How do you grip a protein surface where a small hydrophobic patch lies among acidic loops and basic side chains? A binder has to cover the greasy part while leaving the polar groups around it either paired or in water. That is the problem posed by this site on RimP, a ribosome maturation factor from Cyclonatronum.

Here is the target sequence: MLQKDSQLDEIRSLITRNLTREDVFLVDLELKSSSGAPSLSVYIESDSGGIKLDDCALISRQVQTVIEAHEVLGDRFTLNVSSPGLDRPLKLQRQYYLNIGRKARVKHQAETEKGPEVVVTEGQLKQVDDDHIILQMQKKEAVIRFGHIIETKIIPSF

And here is our starting nanobody: QVQLQESGGGLVQPGGSLRLSCAASGSTISKYIMGWYRQPPGKQREWVATIFPDGDTRYADSVKGRFAISRDNAKNTVYLQMNDLKPEDTAVYYCNAYRAGRPSWGQGTQVTVSS

Predicted structure:
């Protein structure tokens, strides 16, 4: 468990240091071990707009080269680079700004009349600051600190 | 680092129109997420509108249908067309540019809607 977490931290650092576009950032990693070779999934995002297929291909080659050069996954592994889908929860504060104006469902800690509880709040993502977000509900706003957020999902609009 | 200068604010009667401009320098804005925020008297700053590099636009419910954000990349300028202005639109309006995890803000321009 700790060895896998330490390995993922090393991989995250290697990828982050070797992303050359300032507007592209690593969102998440998944490492799956099976009876065969390890499989590494790399999720990336861009502040400038969506990640295009050509971008994923270029970044995949860069990540492949870096992982191989540092021998952190051995000789054989599979690598998948993509953007996250809307059904994946937001992981980083940097992702929130990309979703301003969209409807969000936020599970978070909140102070209630009965003391601290976990609640779910839905609203339009109206503001993203360094330490909190603001959701617009029908008649009021909810201010939610990032430190209290458990999970945020963007509610798709059709 | 991009620098932003708002202009076009002023005093207008209810039902009137104004166009705000945000001239950018130091970087081209074509790859930035650009936005307008406002701070009404005695209240916290609130989001108004955003335009993304791909041209997607989003609006706060209170201004939807009345305000339009646009971008002219050749002039390195973002606009906010404000129609059917109401007294509650009175605020200092700020331009915002976001890229690479870093926001930049202008100094603001005052809009006052009063009869």
């Amino acid at each position: 468990m700790l060895q896998k977490d330490s390995q993922l931290d090393e991989i995250r650092s290697l990828i982050t240091r070797n992303l050359t576009r300032e507007d592209v950032f690593l969102v998440d990693l998944e490492l799956k071990s099976s009876s065969g070779a390890p499989s590494l999934s790399v999720y990336i995002e861009s502040d400038s707009g969506g990640i295009k297929l050509d971008d994923c291909a270029l970044i995949s080659r860069q990540v492949q080269t870096v992982i191989e050069a540092h021998e952190v996954l051995g000789d054989r592994f599979t690598l998948n680079v993509s953007s996250p889908g809307l059904d994946r929860p937001l992981k980083l504060q940097r992702q929130y700004y990309l979703n301003i104006g969209r409807k969000a469902r936020v599970k978070h800690q909140a102070e209630t009349e009965k003391g601290p509880e976990v609640v779910v709040t839905e609203g339009q993502l109206k503001q993203v600051d360094d330490d909190h977000i603001i959701l617009q509900m029908q008649k009021k706003e909810a201010v939610i600190r990032f430190g209290h957020i458990i999970e945020t999902k963007i509610i798709p609009s059709f | 680092q991009v620098q932003l200068q708002e202009s076009g604010g002023g005093l207008v009667q209810p039902g009137g129109s104004l166009r705000l401009s945000c001239a950018a320098s130091g970087s081209t804005i074509s790859k930035y997420i650009m936005g307008w925020y406002r701070q009404p008297p005695g209240k916290q700053r609130e989001w108004v509108a955003t335009i993304f590099p791909d041209g997607d636009t989003r609006y706060a419910d209170s201004v939807k249908g009345r305000f339009a954000i646009s971008r002219d990349n050749a002039k390195n300028t973002v606009y906010l067309q404000m129609n059917d202005l109401k007294p509650e639109d009175t605020a200092v309006y700020y331009c915002n540019a976001y890229r690479a995890g870093r926001p930049s803000w202008g100094q603001g321009t005052q809009v006052t809607v009063s009869s």

Numbering runs sequentially along each chain, with no antibody scheme. Every structure and outcome here is computed: a model's assessment of the interface decides each comparison, and nothing is measured in an assay.

At the start, the binder's framework and CDR2 cover target Y97, L98 and I100, while CDR3 reaches the acidic target residues E22 and D47. A script chooses the mutations, and each variant is built on and compared with the best design so far, the current lead.

We begin with D56→E/R99→F. Binder D56, in CDR2, has no steady partner, and R99, in CDR3, grazes target D23, D47 and S48. This variant is predicted to bind better, and it becomes the current lead. F99 rests against target D23 and E56 brushes target R102, while binder K31 loses its backbone hydrogen bond to target S48. The ring may offer better packing, but the mutations arrive together, so neither can take the credit.

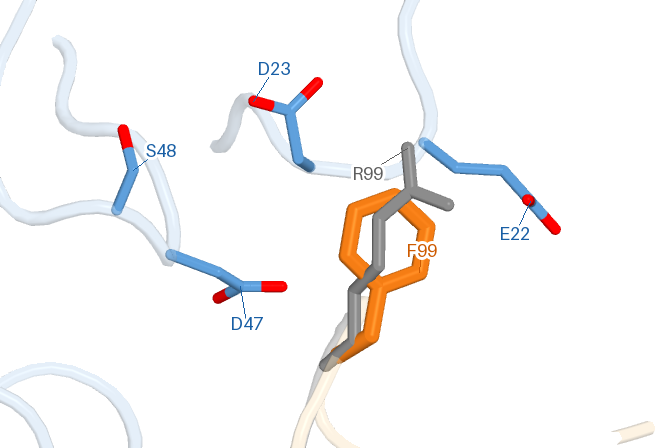
R99→F near target E22, D23, D47 and S48, with the old side chain gray, the new one orange and the target's residues blue. Here and below, any dashes link polar atoms that lie close in one sampled model; the text counts only contacts that most of the models share.

Next is A100→W in CDR3, where the alanine lies against target E22 and hydrogen-bonds through its backbone to target D47. Predicted binding strength shrinks sharply, so alanine stays. The model finds no reliable placement for the variant; perhaps the indole is too bulky for so close a backbone approach.

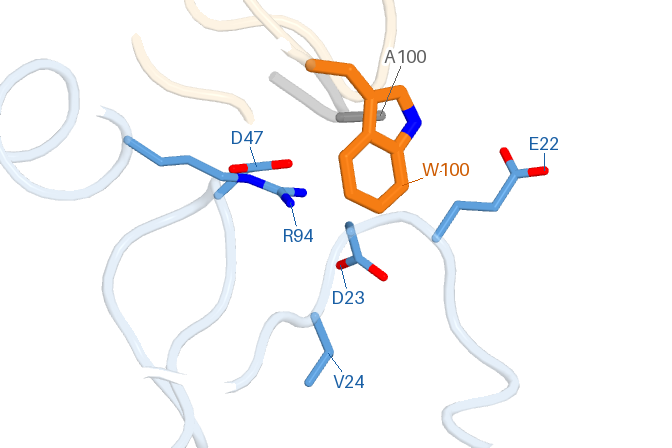
A100→W with target E22, D23, V24, D47 and R94.

Now R58→K, in CDR2. This arginine hydrogen-bonds to the backbone of target L98 and I100 and lies against target G101 and R102, despite the latter's like charge. The modelled consequence for complex formation is a large loss, and we keep arginine. No trustworthy pose emerges. Lysine preserves the charge, so what is missing is probably the flat guanidinium and its spread of hydrogen-bond donors.

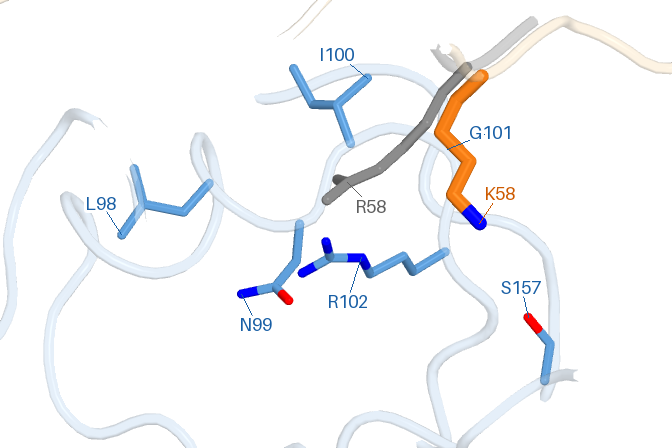
R58→K beside the target stretch from L98 to R102.

R58→E reverses the charge of that same backbone-binding arginine, next to the target's positive R102. The variant is predicted to bind far worse and is dropped. Its position on the target is uncertain. Glutamate cannot donate hydrogen bonds to backbone carbonyls, and any attraction to target R102 apparently fails to compensate.

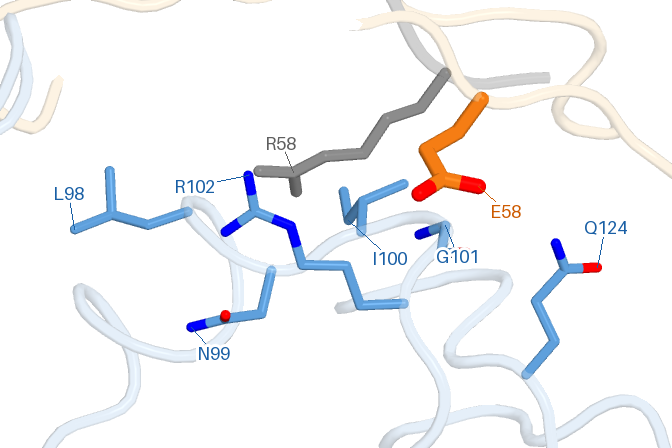
R58→E with target L98 through R102 and Q124.

F99→H exchanges the CDR3 ring that rests on target D23 for a smaller, more polar one. Computed binding strength holds about level, and the current lead keeps phenylalanine. Histidine sits against D23 too, which suggests that this contact does not need a strongly hydrophobic ring.

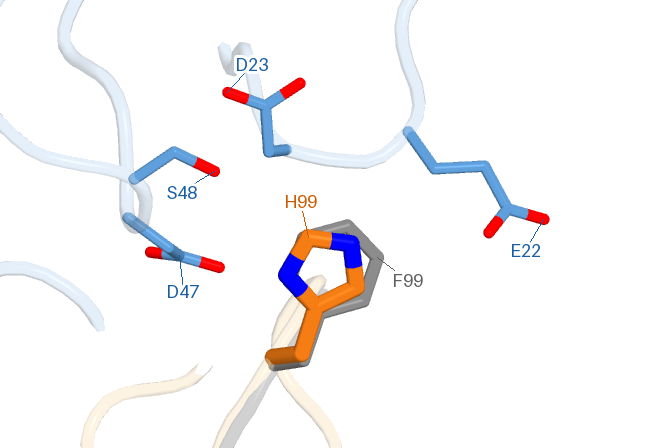
F99→H near target E22, D23, D47 and S48.

One position back, Y98→L replaces a binder tyrosine that contacts target D47 and Y97. The predicted effect on the complex is a large loss, so leucine is set aside. There is no dependable structure to inspect, and we can only guess that leucine fits poorly where the flat ring sat.

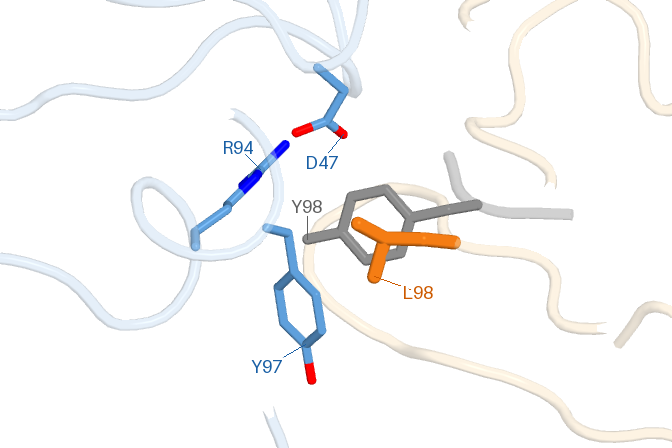
Y98→L with target D47, R94 and Y97.

Y98→V puts a shorter side chain in place of the same tyrosine, against target D47 and Y97. This variant is expected to bind better and becomes the current lead. Valine keeps only the Y97 contact. Elsewhere, binder E46 loses its salt bridge to target K126 and its proximity to the like-charged target E141, and binder Y59 loses its backbone hydrogen bond to target Q124. Given the leucine result, shape seems to matter more than greasiness: compact valine may let the nanobody settle differently.

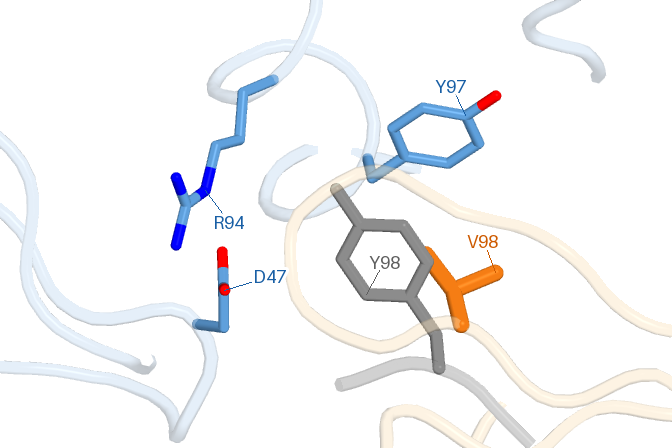
Y98→V with target D47, R94 and Y97.

V98→I/R102→M enlarges the valine on target Y97 and replaces a CDR3 arginine that forms a salt bridge with target E22. Modelled binding strength falls steeply, and neither mutation is kept. Isoleucine still meets Y97, but methionine finds no stable partner. The lost charge or the added bulk could be responsible; this pair cannot tell us which.

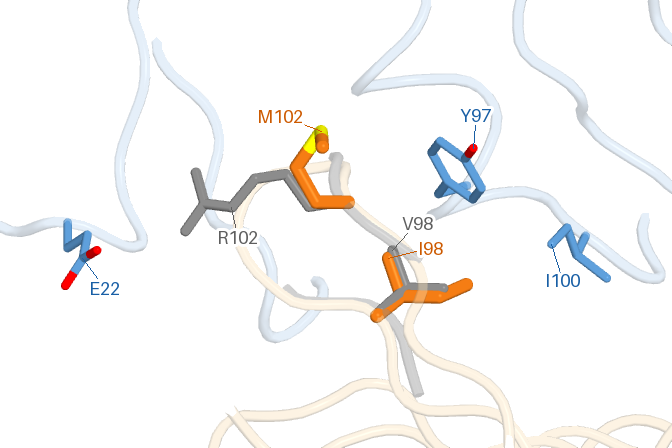
V98→I/R102→M with target E22, Y97 and I100.

G101→R adds a long, charged side chain where a CDR3 glycine skims target D47, R94 and Y97. For complex formation, the prediction is a large loss, so glycine remains. The arginine only grazes Y97. Binder R102 gains a salt bridge to target D130 and binder P103 meets target Y97, while binder F99 leaves target E22. The loop seems to rearrange, perhaps because it needs glycine's small size or flexibility.

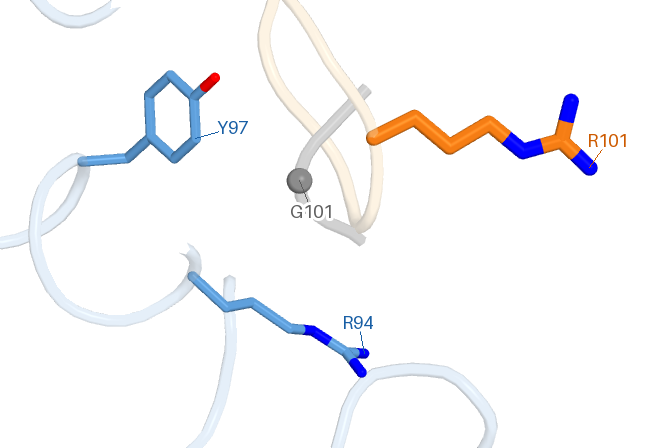
G101→R beside target R94 and Y97.

Back in CDR2, R58→Y offers an aromatic ring in place of the arginine bonded to the backbone of target L98 and I100. The variant is predicted to bind far worse, and the current lead stands. The model cannot place it with confidence. Tyrosine is flat and can donate a hydrogen bond, but presumably lacks arginine's donor geometry.

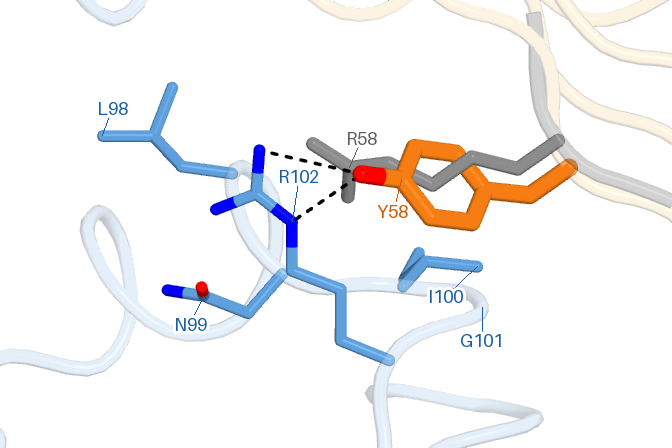
R58→Y beside target L98 through R102.

R58→I makes that position purely hydrophobic, where arginine both bonds to the target backbone and leans on target G101 and R102. Expected binding strength drops a long way, and arginine stays. With no reliable pose, we can only infer that a nonpolar surface does not replace those hydrogen bonds.

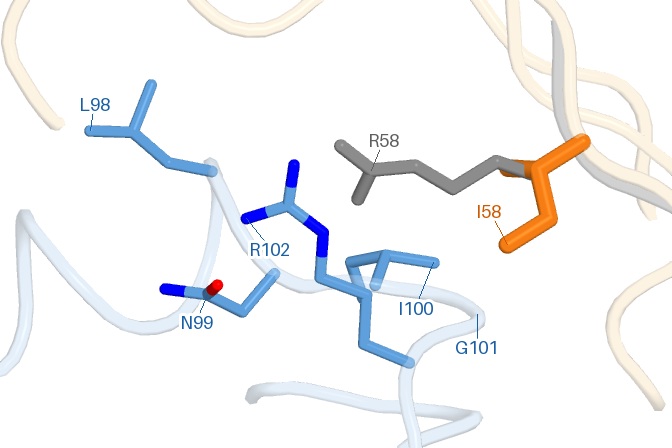
R58→I laid onto the earlier design's pose, with target L98 through R102.

F99→R restores the starting residue where the ring now touches target E22 and D23. The computed consequence is essentially no difference, so phenylalanine is retained. Arginine makes only glancing contact with target E22 and D47. The ring looks dispensable here, though that does not prove E56 caused the earlier gain, since binder position 98 has changed in between.

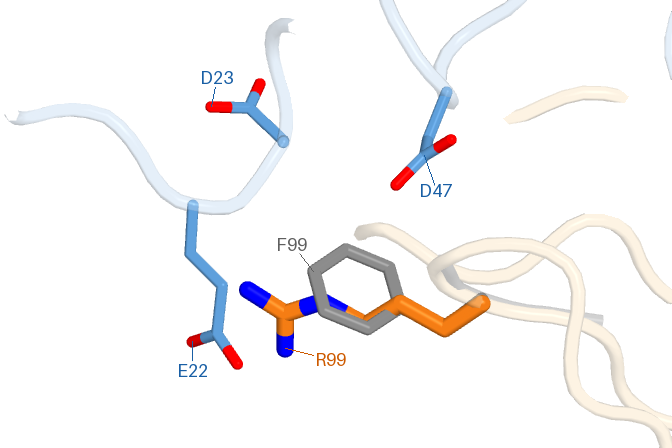
F99→R near target E22, D23 and D47.

D54→Q replaces a CDR2 aspartate that lightly touches target S48 and G49. The model predicts better binding, and this variant becomes the current lead. Glutamine settles against S48. Its extra reach may help, as may removing a negative charge near the loop that carries target D47.

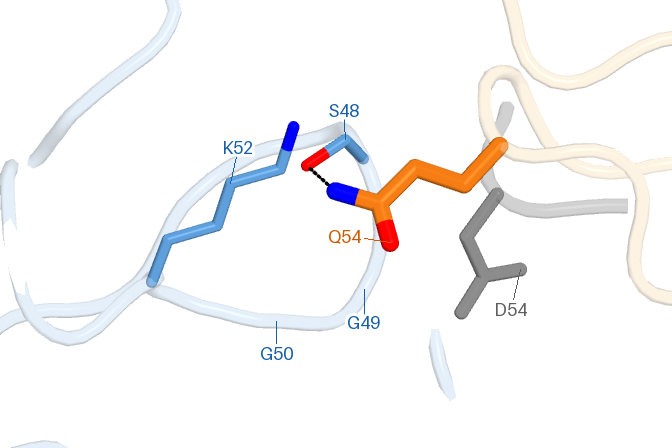
D54→Q with target S48, G49, G50 and K52.

T50→Y/P103→E alters two light contacts: T50, in CDR2, with target I100, and P103, in CDR3, with target Y97. Predicted binding weakens greatly, and both mutations are discarded. Each new side chain packs against its partner, but E103 sits near the like-charged target D129. Binder I33 also loses contact with target Y97, and binder R58 with target G101. Repulsion, crowding or the loss of proline's rigidity could each contribute.

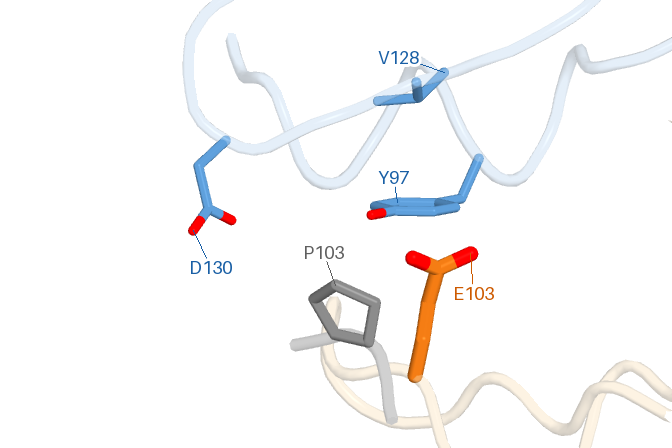
P103→E with target Y97, V128 and D130.

In CDR1, I33→R puts a charge where isoleucine lies on target Y97 and L98. The modelled result for the complex is a large loss, so isoleucine stays. Arginine hydrogen-bonds to the backbone of target D47 and still touches Y97; binder E46 regains its salt bridge to target K126, and binder A100 meets target E22. But position 33 no longer covers target L98, and binder V98 leaves target Y97. The new polar contacts apparently cannot repay the lost hydrophobic packing.

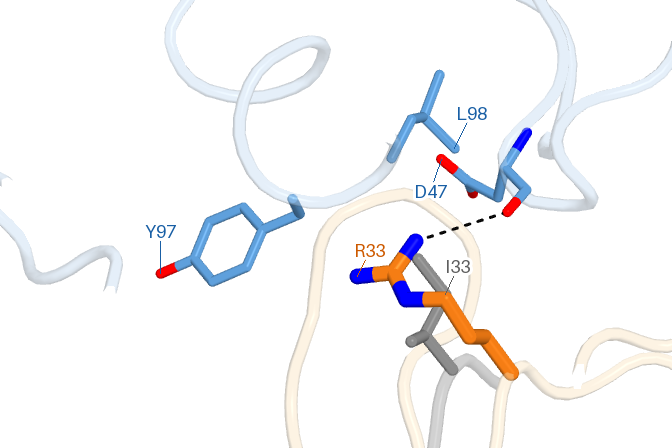
I33→R with target D47, Y97 and L98.

R102→K changes a binder CDR3 arginine that, in the current lead, no longer has a steady target partner. Binding strength is predicted to persist, and we stay with arginine. Lysine finds no partner either, while binder F99 picks up contact with target D47. Keeping the charge at an unengaged position plausibly disturbs little.

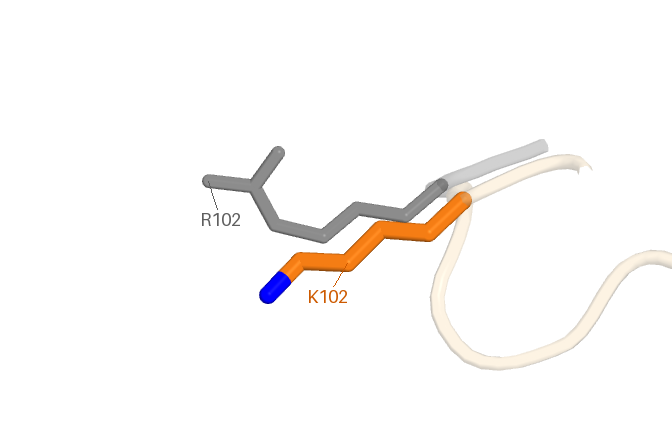
R102→K on the binder, with no target residue close enough to draw.

T28→A trims a CDR1 threonine that makes no lasting contact with the target. The variant is expected to bind about equally well and is not carried forward. Binder F99 again gains contact with target D47, but the alanine stays off the interface, which probably explains the indifference.

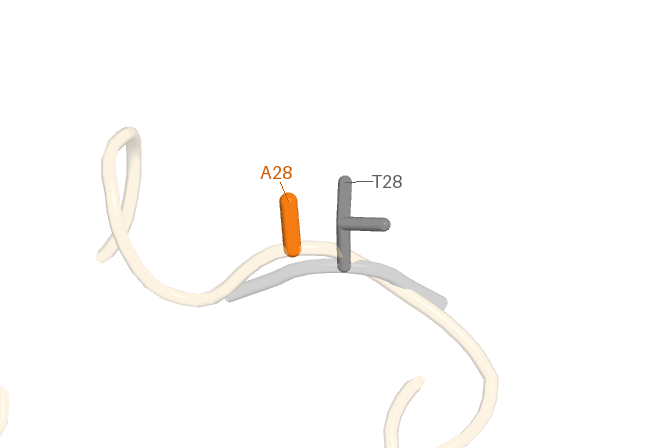
T28→A on the binder, with no target residue within drawing range.

Q54→N/A100→Y shortens the CDR2 glutamine on target S48 and enlarges the CDR3 alanine whose backbone bonds to target D47. The predicted consequence for complex formation is a loss, and the current lead is unchanged. N54 touches S48 and hydrogen-bonds to its backbone. Y100 bonds to the backbone of target E22 and lies against E22 and target R94. Binder K31 gains a salt bridge to target E22, and binder P53 meets target D47. However, the backbone bond to D47 disappears, as does binder R58's contact with target G101. Those losses may outweigh the additions, though neither mutation can be blamed alone.

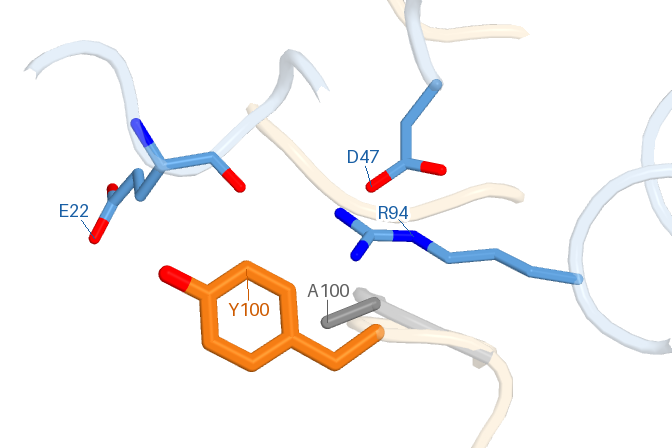
A100→Y with target E22, D47 and R94.

The best design overall therefore carries D54→Q/D56→E/Y98→V/R99→F. It is predicted to bind far better than the starting nanobody, with moderate confidence in the modelled interface.

Its sequence is: QVQLQESGGGLVQPGGSLRLSCAASGSTISKYIMGWYRQPPGKQREWVATIFPQGETRYADSVKGRFAISRDNAKNTVYLQMNDLKPEDTAVYYCNAVFAGRPSWGQGTQVTVSS

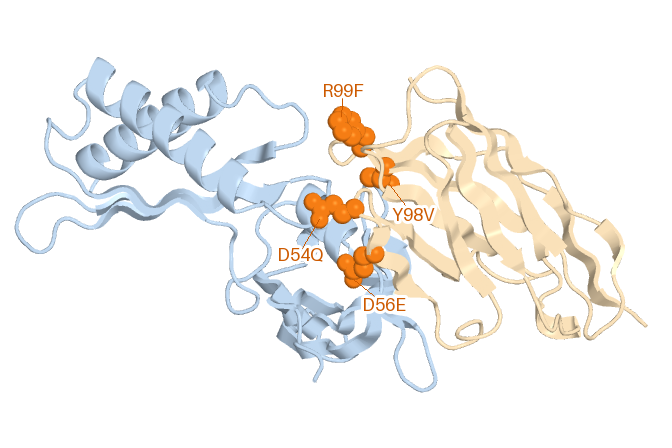
The whole final complex, with the target pale blue, the binder pale orange and the side chains that differ from the start as orange spheres.

So what does this target want? The predictions favor hydrophobic cover for target Y97, L98 and I100, supplied by binder I33, W47, F52 and V98. At binder position 98, valine does better than tyrosine, and leucine does far worse. Beside that patch, they favor arginine at binder position 58, bonded to the target backbone; lysine, glutamate, tyrosine and isoleucine all fall far short.

Along the target's acidic loops, the predictions favor a neutral glutamine at binder position 54, against target S48, and small residues at binder positions 100 and 101, with the alanine's backbone reaching target D47. Binder position 99 is permissive, accepting phenylalanine, histidine or arginine.

They argue against bulk at binder positions 100 and 101, against a long charged side chain at position 33 and, less certainly, against an acid near target D129. Added hydrogen bonds and salt bridges are no guarantee of better predicted binding when they come at the expense of the hydrophobic packing or the backbone contacts already in place.